Researcher: How does a nanobody grip a site where a glycine-rich loop, offering little but backbone, lies among leucines and charged side chains? The target is the nucleoid-associated protein GTO62_16710 from Planctomycetota.

Its sequence is: MLGGMGNIANLLKQAQQMGSRMQEMRSDLQNLRTTGAAGGGLVEVEVNGLGEILRVTIDSSLIEKQDRELIEDLIPAAANQAQAKAKEKHAEAMKEMTGGLNLPGLEDALNSLADNSSSDDRPPQGPAGQT

The starting nanobody is: QVQLQESGGGLVQAGGSLRLSCTTSGFINDDYVISWFRQAPGEEREFVGRIFLDDGSTRYADSVKGRFTISRDNAKNTFYLQMNSLKTEDTAVYYCAAFDLETRVEYWGQGTQVTVSS

Computed backbone of the complex, before any changes:
């Protein structure tokens, strides 16, 4: 009976420490930057490690030539590439954070708390946009 | 089908100059854009500059403006990247790429190494 309360206190302390590490990981990912590109770089999209789109850059020549349809095709391609890279970075950060903790099922629980998606099982998006 | 081959890379001292070539094979018309990129170890690929073949207009990344110039030869099958006032930060593998604005097909070269020593 009393040993069970000591185990509960240790679990609560570990949960609090994990919450702190989660906030640190989220902040690091939010500050991380990666880009996707399409059309030989005519459109670029920048995201953070959480997958939030921060900026879309369109070559001014596409605007001057009024090539709306090309722009509308290239933005999703660049965005998907950027977000695939962000999911890889997020998966790497999660793996590093859980690699210091040896609790069964912890990685699955942390994926649920950090965001509602995991990129570990998804194929990478758009490798043709890189050399 | 378009194929691209970069050449002219090598070792150069800081402050020096180097000219890269991108030789194209296959048909290239005015609907193409030719771009130069570079990638340093451990970094993402970075835009350097491009030329639009319909009007000859050029654009450059801020990091190379005033130092790098894109041109094409009279036969129009080779594109050059003239790199002046080189810095150690310019060390990278340099790639040329062609993009067909009409068909939306991309073509990439295999890259040429540029190393700038202090």
């Amino acid at each position: 009976m009393l040993g069970g309360m000591g185990n509960i206190a240790n679990l609560l302390k570990q949960a609090q420490q994990m919450g702190s590490r989660m906030q640190e990981m989220r902040s690091d990912l939010q500050n991380l930057r990666t880009t996707g590109a399409a059309g030989g770089g005519l459109v670029e999209v920048e995201v953070n490690g959480l997958g939030e789109i921060l900026r879309v850059t369109i070559d001014s020549s596409l605007i001057e030539k009024q090539d709306r349809e090309l722009i509308e095709d290239l933005i999703p391609a660049a965005a998907n590439q950027a977000q695939a890279k962000a999911k890889e970075k997020h998966a790497e950060a999660m793996k590093e954070m859980t690699g210091g903790l040896n609790l069964p099922g912890l990685e699955d629980a942390l994926n649920s708390l950090a965001d509602n998606s995991s990129s570990d099982d998804r194929p990478p998006q758009g490798p043709a946009g890189q050399t | 089908q378009v194929q691209l081959q970069e050449s002219g890379g090598g070792l150069v001292q800081a402050g020096g100059s180097l000219r890269l070539s991108c030789t194209t094979s296959g048909f290239i018309n005015d609907d193409y854009v030719i771009s130069w990129f570079r990638q340093a170890p451990g970094e993402e690929r970075e835009f350097v500059g491009r030329i639009f073949l319909d009007d000859g207009s050029t654009r450059y990344a801020d990091s190379v403006k005033g130092r790098f110039t894109i041109s094409r030869d009279n036969a129009k099958n080779t594109f050059y990247l003239q790199m002046n006032s080189l810095k150690t930060e310019d060390t990278a593998v340099y790639y040329c790429a062609a993009f067909d604005l009409e068909t939306r097909v991309e073509y990439w070269g295999q890259g040429t190494q540029v190393t700038v020593s202090s």

Modeller: All structures here, and every gain or loss in binding, are computed predictions that no measurement has checked. Numbering is sequential along each chain, with no antibody scheme. Initially, the binder's CDR2 faces target Leu42, Asp59 and Lys65, while CDR3 meets the glycine loop and the helix carrying Leu70 and Asp73.

Researcher: What happens with R50Y and F52H in CDR2, plus F99L in CDR3?

Modeller: That ranks far lower than the start. Binder Arg50 originally forms a salt bridge with target Asp59, and both phenylalanines rest against target Leu42. The variant cannot be placed reliably, and this step cannot separate the three mutations.

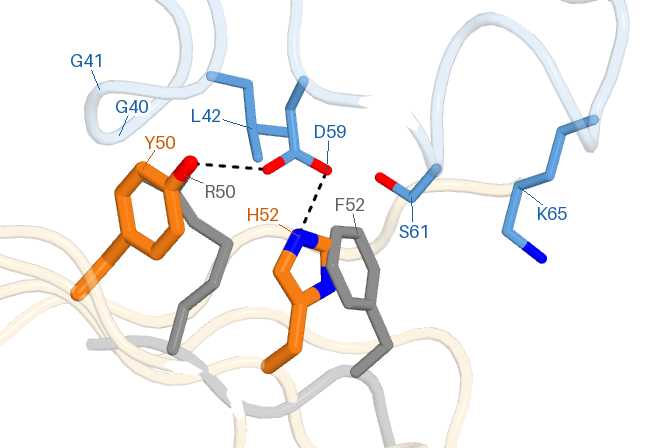
R50Y and F52H, with old side chains gray, new ones orange, and target residues including Leu42, Asp59 and Lys65 blue. Here and below, any dashes link polar atoms that lie close in one sampled model; the text follows the consensus of the predictions, so the two can differ.

Researcher: And F99L alone?

Modeller: It ranks lower. Binder Phe99 lies against target Gly39, Leu42 and Leu70. Leucine is also hydrophobic but may cover that patch less well than a flat ring, though its placement is uncertain.

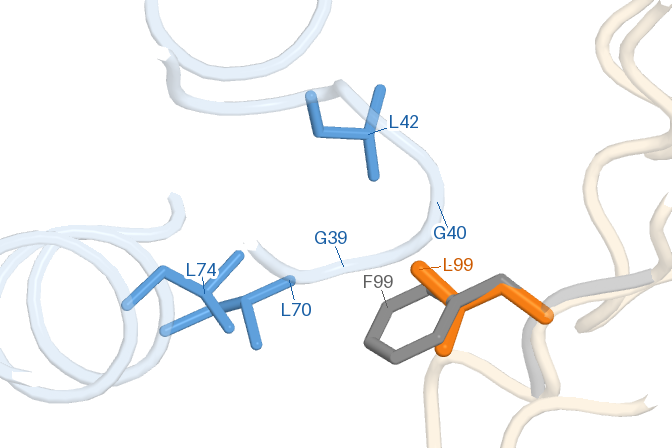
F99L laid onto the earlier pose, beside target Gly39, Leu42 and Leu70.

Researcher: What about D55T in CDR2?

Modeller: The ranking is essentially unchanged, so the start remains the best design so far. Threonine loses the aspartate's salt bridge to target Lys65, while binder Leu101 gains contact with that lysine. The bridge seems dispensable, perhaps because binder Asp54 also pairs with Lys65.

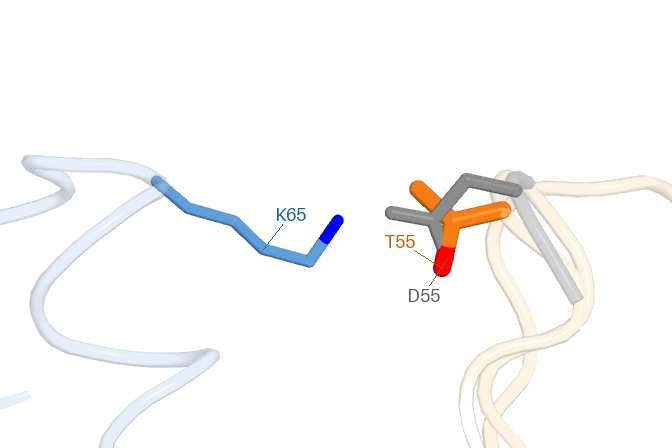
D55T beside target Lys65.

Researcher: How does E106G in CDR3 fare?

Modeller: Lower than the start. Binder Glu106 hydrogen-bonds to the backbone of target Gly39 and Gly40. Glycine has no side chain to do that and adds flexibility. Either could matter, but the new geometry is unresolved.

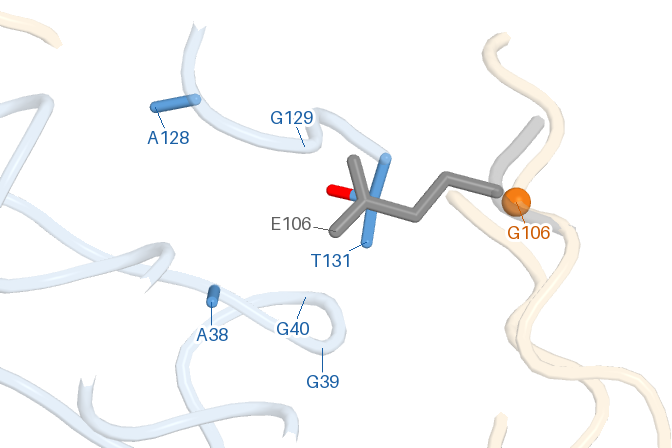
E106G near target Ala38, Gly39 and Gly40.

Researcher: Suppose S35K in CDR1 comes with F52L and R104M?

Modeller: The combination ranks far lower. Binder Ser35 only grazes target Gly40, where lysine might crowd the loop. Leucine removes the ring beside target Leu42, and methionine cannot keep Arg104's salt bridge from CDR3 to target Asp73. Without a dependable structure, all three remain possible causes.

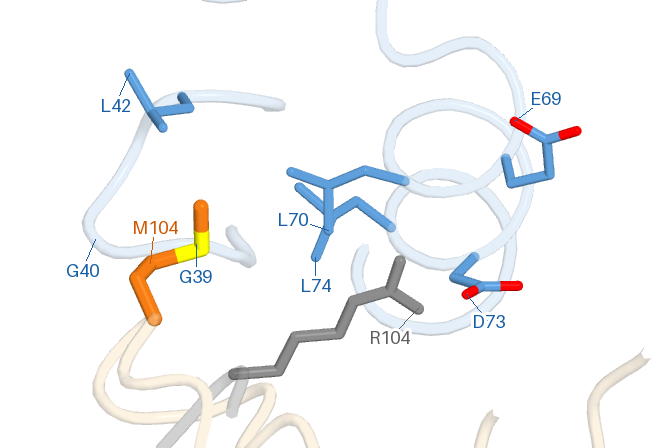
R104M with target residues including Leu70 and Asp73.

Researcher: What do R50I, F52L and R59T do together in CDR2?

Modeller: They rank lower. Both binder arginines pair with target Asp59, which binder Phe52 also touches. Leaving that carboxylate without its positive partners is a plausible cost, although the mutations are confounded and no clear arrangement emerges.

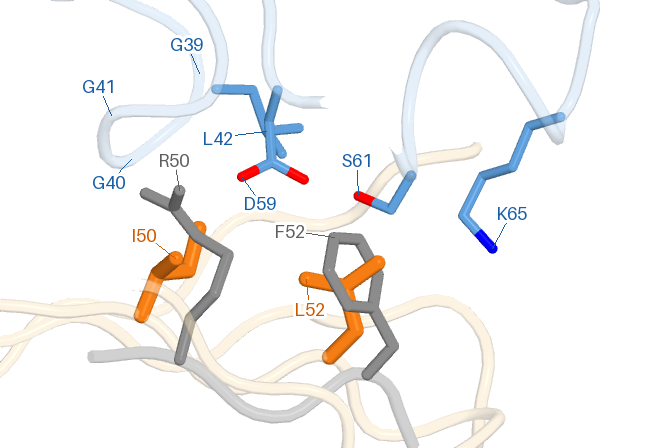
R50I and F52L near target Leu42, Asp59 and Ser61.

Researcher: And S35H with R104F and E106A?

Modeller: This step ranks far lower. Phenylalanine cannot form binder Arg104's salt bridge, alanine cannot make binder Glu106's hydrogen bonds, and histidine adds bulk near target Gly40. These are inferences from the old contacts, since the new ones are uncertain.

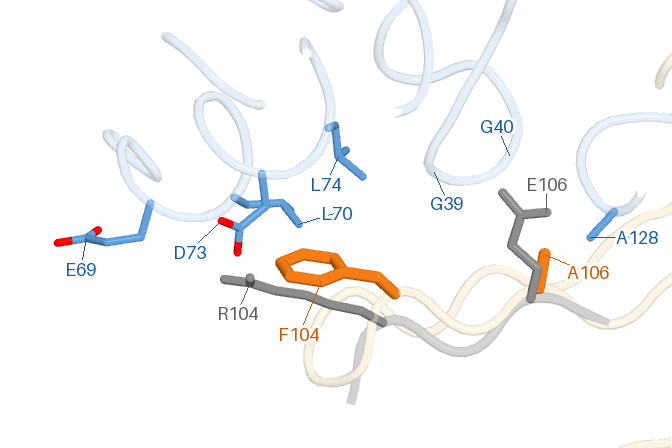
R104F and E106A overlaid on the earlier pose, with target Gly39, Gly40, Leu70 and Asp73.

Researcher: What about Y32F in CDR1, with E102R and V105A in CDR3?

Modeller: It ranks about level with the start and is not carried forward. None of these positions touches the target consistently, before or after. Binder Asp55 loses its bridge to target Lys65, again suggesting that this pairing contributes little.

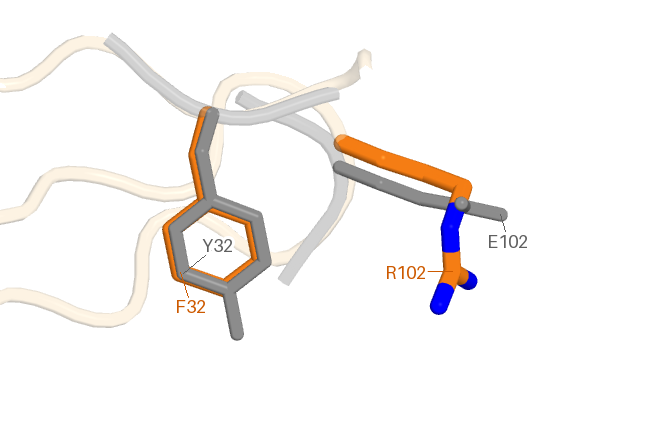
Y32F and E102R, with no target residue close enough to draw.

Researcher: How does E106W compare?

Modeller: It ranks far lower. Tryptophan replaces a carboxylate suited to accepting hydrogen bonds from the target's glycine backbone. No trustworthy pose results, but since glycine also ranks lower here, lost hydrogen bonding may be the shared cost, with bulk adding to it.

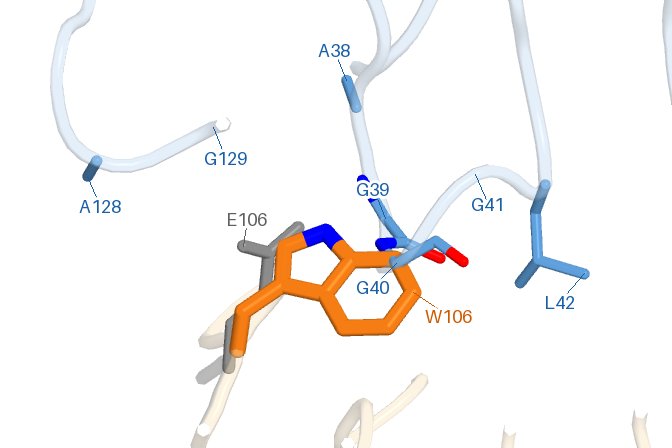
E106W laid onto the earlier pose, near target Gly39, Gly40 and Gly41.

Researcher: What does R104I do?

Modeller: The design ranks lower. Binder Arg104 lies along target Leu70 while pairing with Asp73. Isoleucine could offer hydrophobic contact but no charge, which may explain the drop, though its actual contacts are undetermined.

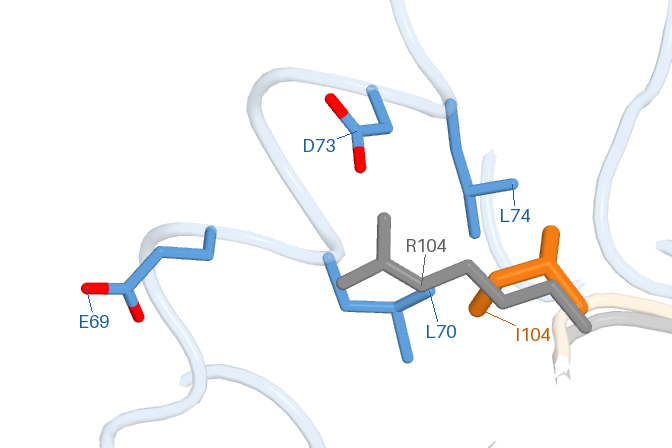
R104I superimposed on the earlier pose, beside target Leu70 and Asp73.

Researcher: And R50Y by itself?

Modeller: That ranks lower. Besides pairing with target Asp59, binder Arg50 touches Leu42 and hydrogen-bonds to the backbone of Gly40 and Gly41. Tyrosine finds no well-defined placement, and a rigid, neutral ring probably cannot do all three jobs.

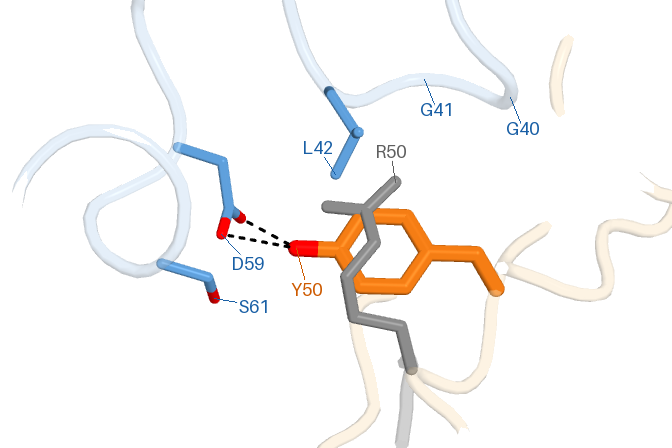
R50Y among target Gly40, Gly41, Leu42 and Asp59.

Researcher: Where does R104Y land?

Modeller: Lower than the start. Tyrosine can donate a hydrogen bond but cannot reproduce arginine's ion pair with target Asp73. The modelled complex is too uncertain to show whether the ring finds another partner.

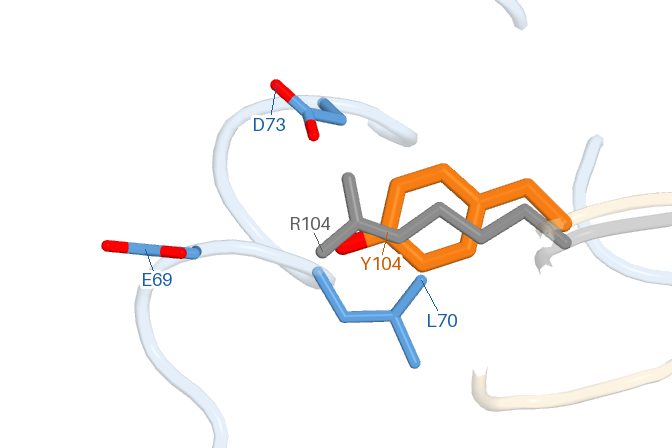
R104Y near target Glu69, Leu70 and Asp73.

Researcher: And R104K?

Modeller: Lysine ranks lower too. It keeps both the contact with target Leu70 and the salt bridge to Asp73, so the contacts do not explain the result. Across these replacements, charge alone seems insufficient, and arginine's broad, planar guanidinium group may offer better hydrogen-bonding geometry.

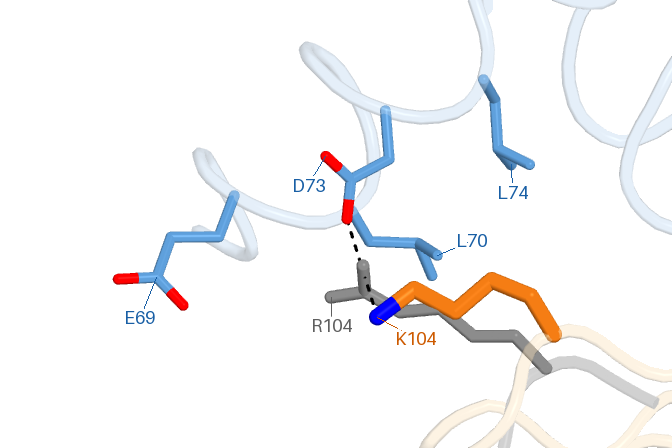
R104K beside target Leu70, Asp73 and Leu74.

Researcher: What comes of D100N, E102K and V105A, all in CDR3?

Modeller: They rank higher, giving a new best design so far that carries all three forward. None has a persistent target contact before or after, but neighbouring binder Leu101 now rests against target Leu70. The loop may settle differently, or its more positive charge may suit the acidic helix. No single mutation earns the credit, especially as V105A and a positive residue at 102 leave the ranking level when combined with Y32F.

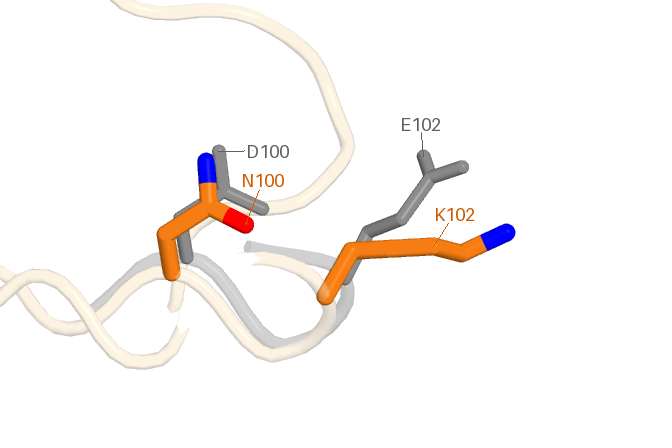
D100N and E102K, with no target residue near enough to show.

Researcher: On that background, what does F52M do in CDR2?

Modeller: It ranks far higher and becomes the best design so far. Phenylalanine here touches target Leu42, Ser61 and Lys65, whereas methionine touches only Ser61. Elsewhere, binder Val33 gains contact with Leu42, and binder Ser35 settles against target Gly40, hydrogen-bonding to its backbone. Meanwhile, binder Arg50 loses its hydrogen bond to Gly40, and binder Phe99 leaves Leu42. A slimmer, flexible side chain may let CDR1 approach more closely, so the benefit could arise away from the mutated residue.

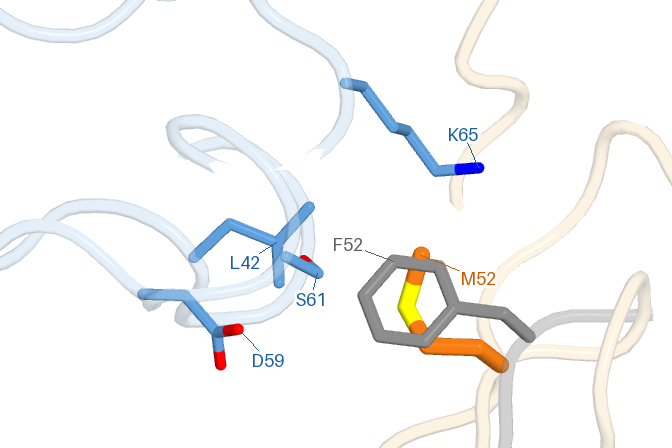
F52M with target Leu42, Asp59, Ser61 and Lys65.

Researcher: What if S35G, R50L and F99Y are added?

Modeller: The result ranks far lower than the best design so far. Glycine removes the hydroxyl bonded to target Gly40, leucine removes a charge paired with Asp59, and tyrosine adds a polar group to the ring facing Gly39, Leu70 and Leu74. Any could contribute, and there is no reliable structure to distinguish them.

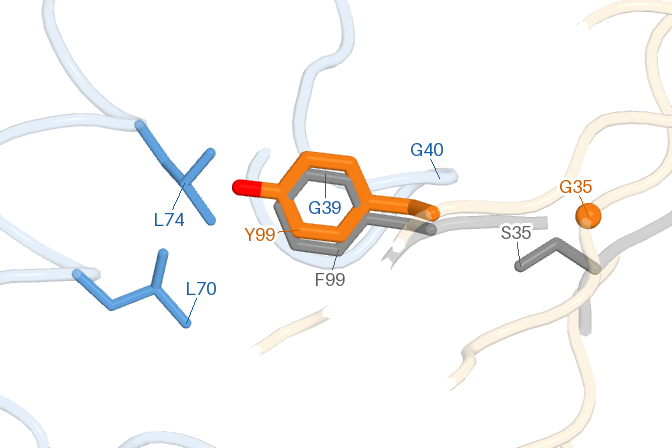
F99Y and S35G near target Gly39, Gly40, Leu70 and Leu74.

Researcher: And R50Q alone?

Modeller: It ranks far lower. Binder Arg50 lies against target Leu42 and pairs with Asp59, while glutamine merely brushes those residues, Gly40 and Gly41. Binder Val33 also loses Leu42, and framework Phe37 loses target Ala37. Together with R50Y, this suggests that arginine's reach and charge help seat the surrounding interface.

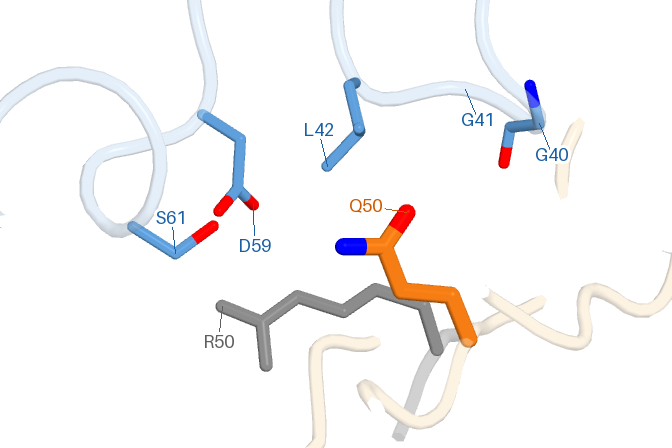
R50Q beside target Gly40, Gly41, Leu42 and Asp59.

Researcher: Which design is best overall?

Modeller: The one carrying F52M, D100N, E102K and V105A. It ranks far higher than the start, and its interface is predicted with confidence.

Its sequence is: QVQLQESGGGLVQAGGSLRLSCTTSGFINDDYVISWFRQAPGEEREFVGRIMLDDGSTRYADSVKGRFTISRDNAKNTFYLQMNSLKTEDTAVYYCAAFNLKTRAEYWGQGTQVTVSS

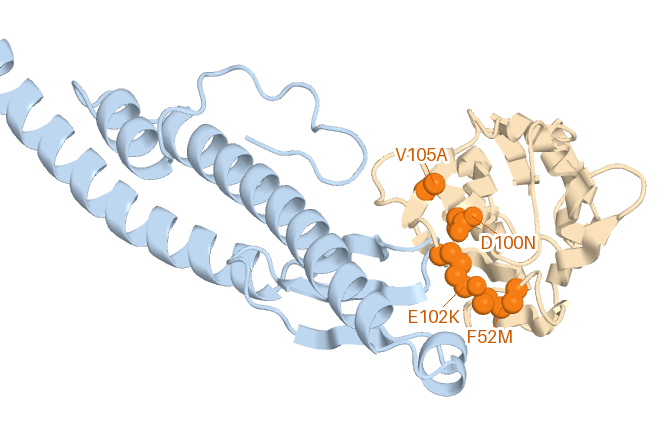
The whole final complex, with the target pale blue, the binder pale orange, and side chains that differ from the start as orange spheres.

Researcher: So what does this target want from a binder?

Modeller: The predictions favor arginines facing its aspartates: binder Arg50 at target Asp59, and binder Arg104 at target Asp73, where even lysine ranks lower. Binder Arg59 also pairs with Asp59, though no step isolates it. The target's helical leucines are met by hydrophobic binder Phe99 and Leu101, with phenylalanine preferred to leucine at 99. Methionine is favored over phenylalanine at 52, accompanied by binder Val33 on target Leu42 and a small hydrogen-bonding Ser35 at target Gly40. The less acidic CDR3 is favored as a set of mutations.

Binder Phe37, Glu44, Phe47 and Asp54 also make contacts, but their preferences are untested. Glu106 is worth keeping because both single replacements rank lower in the starting design, although it is not among the final contacts. For predicted binding, avoid neutralizing Arg50 or Arg104, and be wary of new bulk beside the glycine loop.